Designing a nanobody against a Hoeflea PqqD family protein

How can a binder cover greasy side chains while accommodating the charges beside them? This site on a PqqD family protein from Hoeflea poses that problem, with leucines and a tyrosine lying among acidic residues on a helix, next to a strand with backbone hydrogen-bonding groups. Every structure and binding effect described here is computed rather than measured.

The target sequence is: MTLDPQSRFKLSDKATFRSVGDNGVILNTATGQIYSCNSTAEAFLRHMDGHRDLGETADAVCGEFDIEREVLLSDLEELLTYLQSEGVLDHIDAEH

The starting nanobody is: EVQLVESGGGLVQAGGSLRLSCVASGITFSNNLMAWYRQPPGNERDWVATIVKLATTYADSVKGRFTVSRDNAKNTLYLQMNSLEPEDTATYYCWDKKYDIWGQGTLVTVSS

Backbone model:
């Protein structure tokens, strides 16, 4: 995994998230683009509050699902990098 | 060397379906961001769909009709195209972001 587990993320001010059944949907309100997220991604986004870091948020998902933490973090790396590049997720590391 | 090869293109009537395949060799792409693009005759290459392990996205023009998926055991990316329209006529390319490589393309022709 190349992302720092102490990284924090939040939805962009231009994005919304909704759970749909067991899955999730992100809408980029600036472009109208829709991102269809599976149940693991839905749970991560639901627990993501802008205060918990990646590791803490992943722990919350592991409490909900029977999934290895390292497997989950590996799966999230590509997702989070992609959503950030699409402008729907902000990386909010501590500014020092 | 890393290589992507598309297949499954052909001539289909409007309203029909096709499934495109993109087979990767020299890499394993199970967590790579991958995408389908298409280039209509005489036009620029347009984005169609993107897949990462946990999410998918589609261009508005194909949403609800096309489904991207992958089978990691076969190292293959798929594009299921339903309810095809003449406007879907194009050469379809797969792309792997990690290696920044493209396939050679497979031609899809949709006739009315």

Numbering is sequential along each chain, not by antibody convention. Initially the binder's CDR2 loop spans target Q33 to N38 and the helix carrying target D75, E78, L79 and Y82, which CDR1 also reaches. All replacements are in the binder, and each step starts from the parent, the best design so far.

What happens with F29I in CDR1 and T57S in CDR2?

Result: Predicted affinity decreases, and the parent stays. Serine keeps threonine's contact with target Y35 but trades packing against target Y82 for a hydrogen bond. Position 29 has no stable target contact before or after, so the contacts leave the cause unclear.

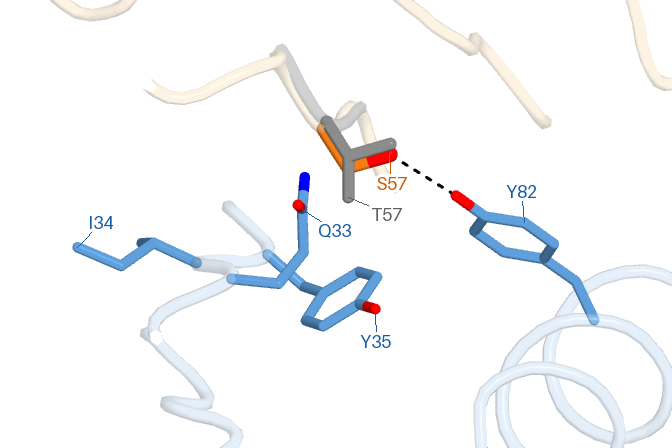
T57S beside target Q33, I34, Y35 and Y82, with the old side chain gray, the new one orange and the target residues blue. Throughout, dashed lines are the polar contacts of just the one model drawn; some don't hold up in repeat predictions, and the text doesn't count them.

What about L33M in CDR1 together with T57V?

Result: Predicted affinity decreases sharply, and both are dropped. In the parent, binder L33 and T57 both rest against target Y82, but the variant cannot be placed reliably. A longer side chain at 33 or a missing hydroxyl at 57 may disturb that arrangement.

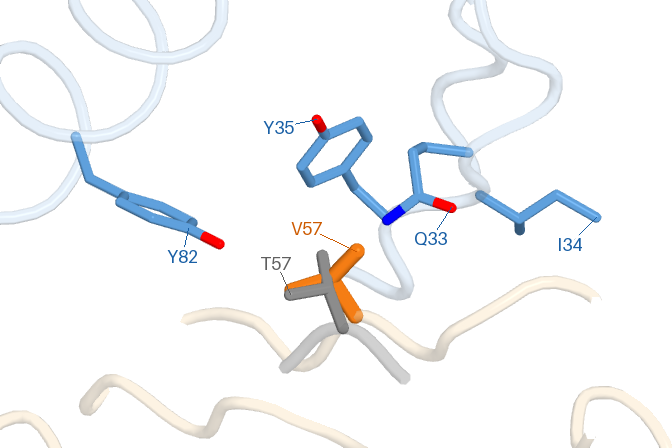
T57V with target Q33, I34, Y35 and Y82.

How does N31R in CDR1 fare alongside T57S?

Result: Predicted affinity increases, and both join the parent. Asparagine only grazes target D75 and E78, whereas the longer, positive arginine forms a salt bridge with D75 and a hydrogen bond to target S74. Binder S57 again bonds to target Y82. Since T57S also appears in a losing pair, arginine is a plausible contributor, though it is not tested alone.

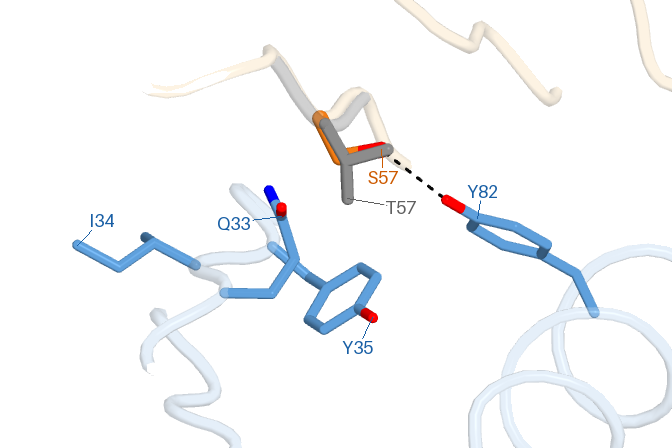
T57S near target Q33, I34, Y35 and Y82.

What follows from N32G in CDR1 and V52I in CDR2?

Result: The pair increases predicted affinity and is carried forward. Isoleucine meets the same target residues as valine, E78, L79 and Y82, and its extra carbon may fill the space better. Position 32 loses its backbone hydrogen bond to target E78, while binder K53 gains a salt bridge to that residue. Binder R31 loses its hydrogen bond and salt bridge, so these appear dispensable here.

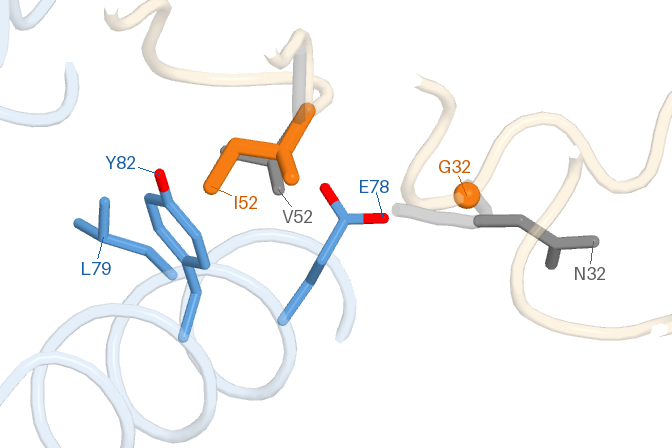
V52I and N32G with target E78, L79 and Y82.

What do two serines, F29S and T56S, do?

Result: Predicted affinity is about unchanged, and the parent is retained. Position 29 still makes no lasting target contact. Position 56 pairs with target S36 backbone to backbone, a bond that serine preserves without threonine's methyl group.

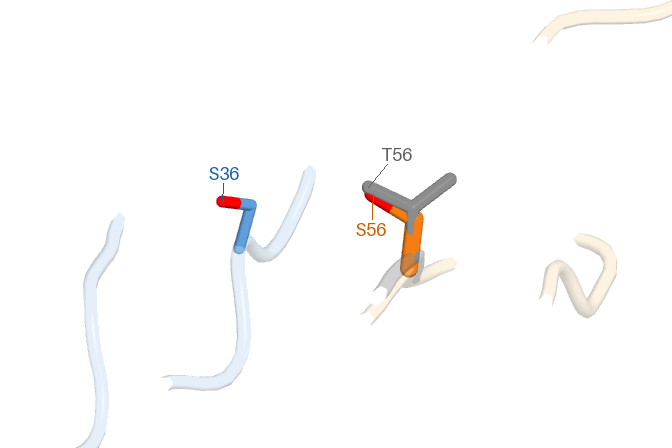
T56S next to target S36.

How does the design respond to L33G and T56P?

Result: There is a large decrease in predicted affinity, and neither is kept. No dependable binding pose emerges. Glycine removes the side chain that lies against target Y82. Proline restricts the backbone and lacks an amide hydrogen, which could upset the pairing with target S36.

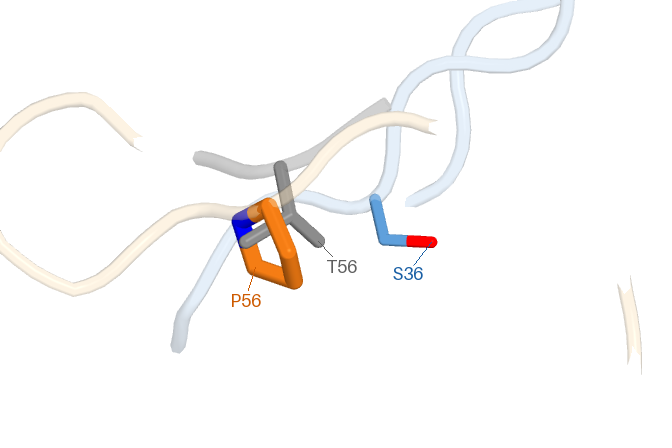
T56P near target S36, with the variant laid onto the parent's pose.

What if CDR2 takes K53E and L54N?

Result: Predicted affinity decreases steeply, so the parent stands. Binder K53 pairs with target E78, and L54 nestles among target N38, T40, A41, D75, L76 and L79. The variant's placement is uncertain, but glutamate would face two acids and asparagine would bring a polar amide into a partly greasy pocket. Either could be costly.

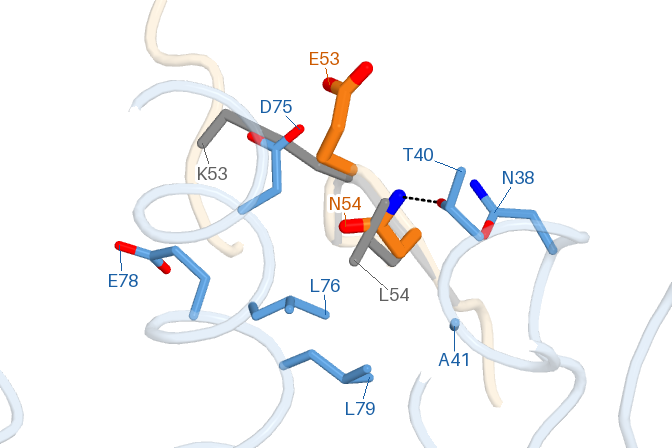
L54N and K53E with target N38, T40, A41, D75, L76, E78 and L79.

What comes of restoring two starting residues through I52V and S57T?

Result: This step decreases predicted affinity and is set aside. Valine no longer reaches target L79. Threonine keeps the contact with target Y35 and the hydrogen bond to Y82, and also touches target Q33. Lost hydrophobic contact may matter, but the two effects are not separated.

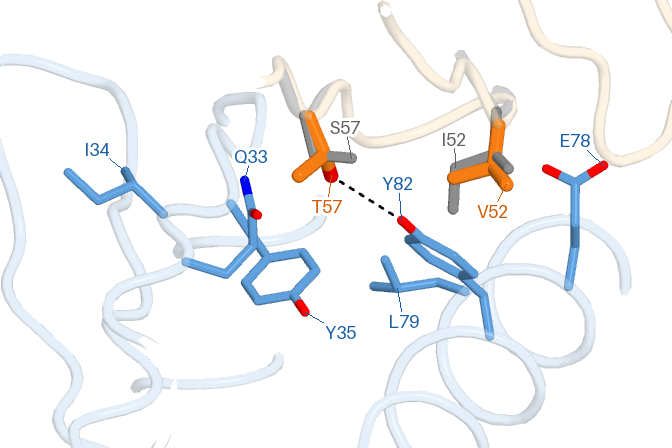
S57T and I52V with target Q33, I34, Y35, E78, L79 and Y82.

Where do L33T and K53R lead?

Result: Predicted affinity decreases, leaving the parent in place. Arginine forms salt bridges with both target D75 and E78 and bonds to the backbone of target S74. Threonine gains a backbone hydrogen bond to target E78 but gives up leucine's contact with Y82, and the backbone bond of binder Y58 moves from target Q33 to I34. The added polar contacts may not repay the lost packing.

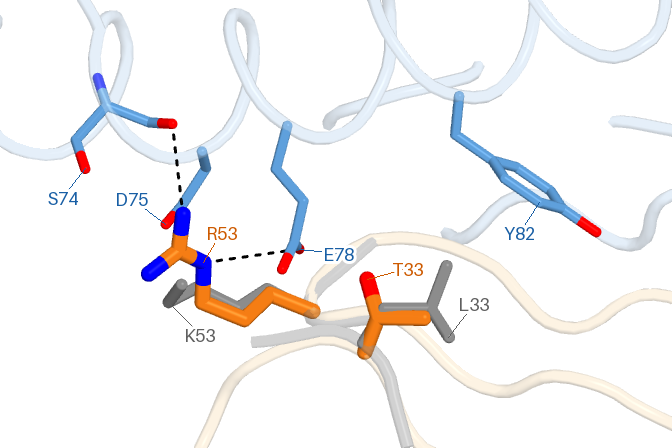
K53R and L33T with target S74, D75, E78 and Y82.

How do the hydrophobic replacements L33I and I52V compare with the parent?

Result: Predicted affinity decreases greatly, and both are discarded. Position 33 still touches target Y82, but position 52 loses target L79, and binder K53 loses its salt bridge to target E78. Isoleucine branches closer to the backbone than leucine and may shift the loops, although the contacts only partly explain so large a loss.

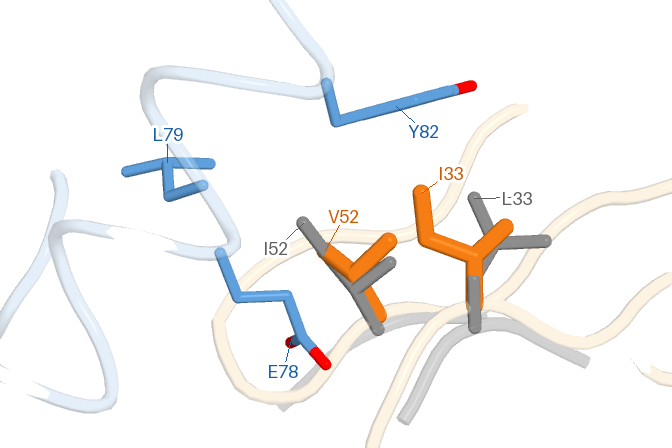
I52V and L33I with target E78, L79 and Y82.

What is the effect of F29S with M34L, both in CDR1?

Result: Predicted affinity increases, and this becomes the parent. Neither position holds a steady contact with the target before or after, so the interface offers no explanation. F29S earlier belongs to a neutral pair, which hints at M34L or the combination, perhaps acting through loop shape.

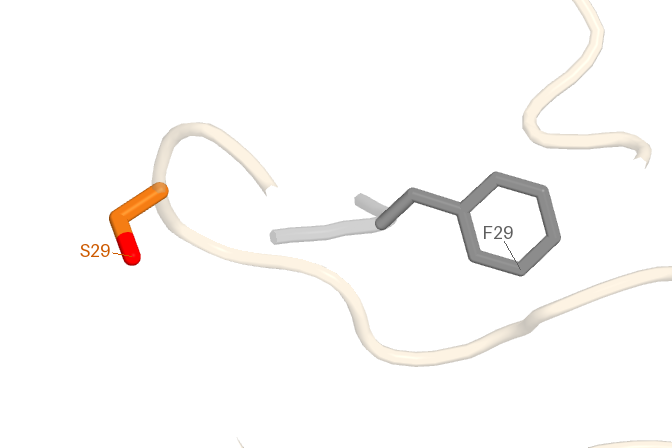
F29S, with the old binder laid onto the new pose and no target residue close enough to draw.

What happens when CDR2 receives I52Y and A55Q?

Result: A large decrease in predicted affinity rules the pair out. In the parent, binder I52 fits against target E78, L79 and Y82, and A55 against target C37. Both replacements are bulkier, so crowding is plausible, but there is no trustworthy pose to confirm it.

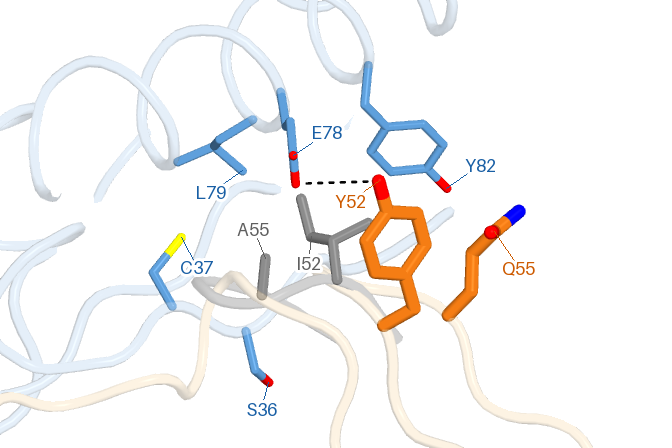
I52Y and A55Q with target S36, C37, E78, L79 and Y82.

And R31S combined with L54H?

Result: Predicted affinity decreases markedly, and the parent remains. Position 31 only brushes target E78 either way. Histidine keeps the backbone bond to target N38 and adds hydrogen bonds to N38 and D75, but loses leucine's contacts with target A41, L76 and L79. Binder K53 also loses its backbone bond to target E78, and binder A55 leaves target C37. The pocket seems to favor hydrophobic filling over extra hydrogen bonds.

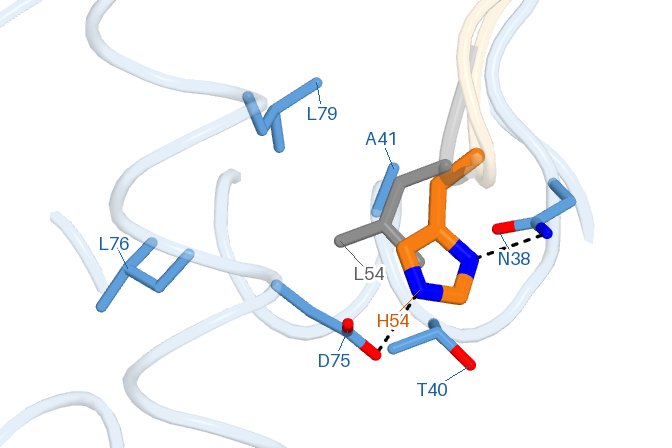
L54H among target N38, T40, A41, D75, L76 and L79.

What do G32D in CDR1 and Y58W in CDR2 bring?

Result: They decrease predicted affinity and are not adopted. Aspartate puts a negative charge near target E78, where glycine has none, so repulsion is likely. Tryptophan lies against target I34 and S36, but the backbone hydrogen bond to target Q33 disappears. Either change could contribute.

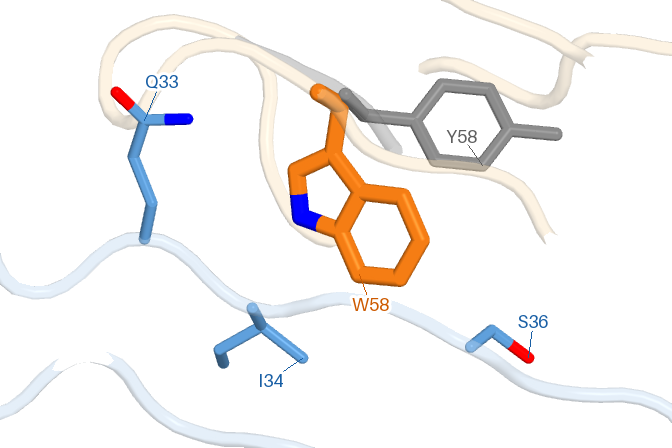
Y58W beside target Q33, I34 and S36.

How does L54G fare with S57W?

Result: Predicted affinity decreases heavily, and the parent is unchanged. Glycine gives up leucine's hold on the pocket, and the binder adopts a different pose. Where serine meets target Y35 and Y82, tryptophan instead touches target R18, V20, V25 and L27 and bonds to target T16. These new contacts apparently do not compensate for the original fit.

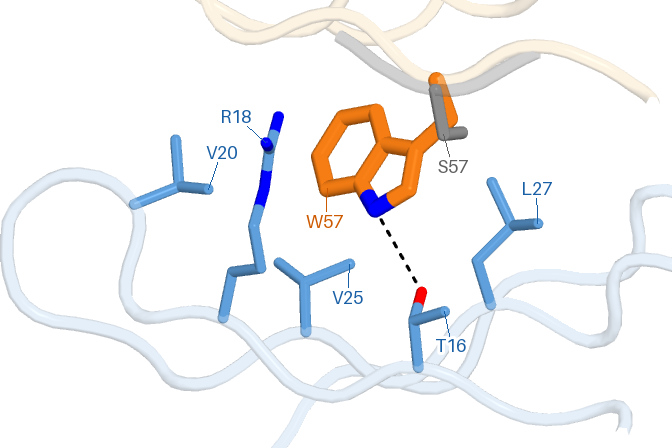
S57W with target T16, R18, V20, V25 and L27, the old binder laid onto the new pose.

What if I52K accompanies Y58W?

Result: The decrease in predicted affinity is large, and neither is retained. The variant has no reliable placement. Lysine would bring a charge to where isoleucine meets target L79 and Y82, a cost that nearby target E78 may not offset. Y58W allows a pose in its earlier pairing, which casts more suspicion on lysine.

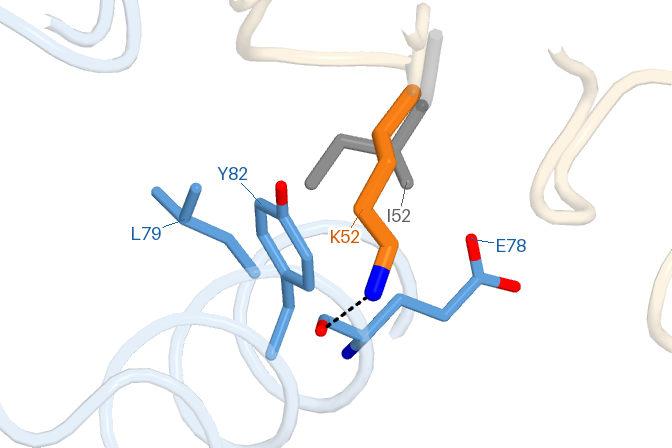
I52K with target E78, L79 and Y82.

What does I52V do when paired with Y58M?

Result: Predicted affinity holds roughly level, so the parent stays. Methionine preserves the backbone hydrogen bond to target Q33, suggesting that the aromatic ring is not essential. Valine again loses target L79, so that loss alone seems insufficient to explain the earlier decreases with I52V, unless methionine compensates here.

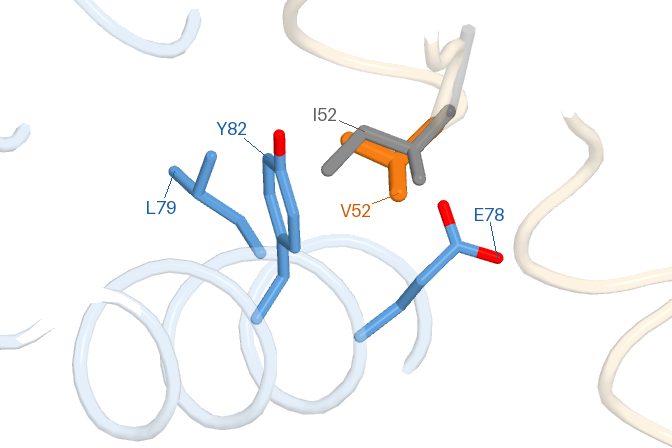
I52V beside target E78, L79 and Y82.

What is the outcome of L54E with S57I?

Result: Predicted affinity decreases strongly, and the pair is rejected. No convincing pose is found. Glutamate would place a negative charge in leucine's pocket beside target D75, while isoleucine lacks the hydroxyl with which serine can bond to target Y82.

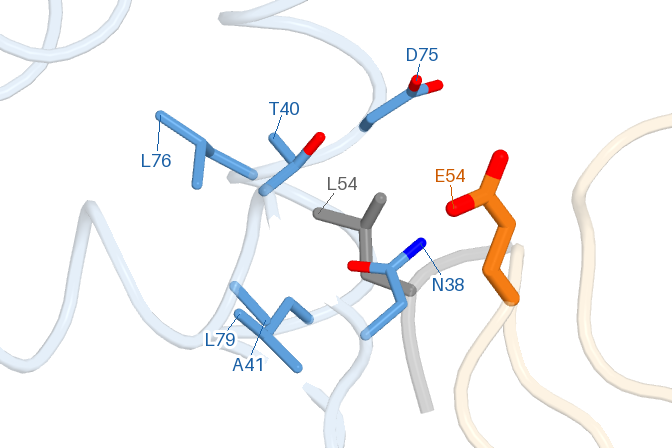
L54E with target N38, T40, A41, D75, L76 and L79, the variant laid onto the parent's pose.

The best design overall carries F29S, N31R, N32G, M34L, V52I and T57S. Its predicted affinity is far above that of the start, and its interface is modelled with confidence.

Its sequence is: EVQLVESGGGLVQAGGSLRLSCVASGITSSRGLLAWYRQPPGNERDWVATIIKLATSYADSVKGRFTVSRDNAKNTLYLQMNSLEPEDTATYYCWDKKYDIWGQGTLVTVSS

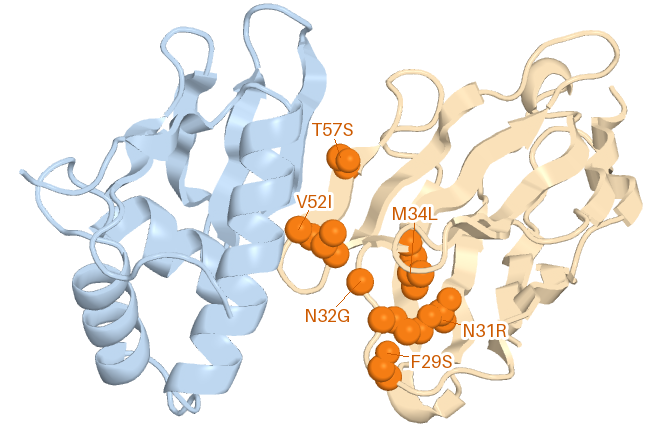
The whole final complex, with the target pale blue, the binder pale orange and side chains that differ from the start as orange spheres.

What, then, does this target want? The predictions favor an interface carried by CDR2, whose backbone at positions 54, 56 and 58 bonds to target N38, S36 and Q33 respectively. They favor leucine at binder position 54, reaching target A41, L76 and L79, and a branched hydrophobic residue at 52, preferably isoleucine. Around target Y82 they favor binder L33 and a small hydroxyl-bearing residue at 57. The best design also keeps lysine at 53 beside the target's acids, alanine at 55 and glycine at 32, with untested support from binder W47, T50 and K63.

The predictions disfavor polar residues or glycine at 54, bulk or charge at 52, acids at 32 or 53, proline at 56 and hydrophobic residues at 57. Because the replacements come in pairs, each of these preferences remains an inference.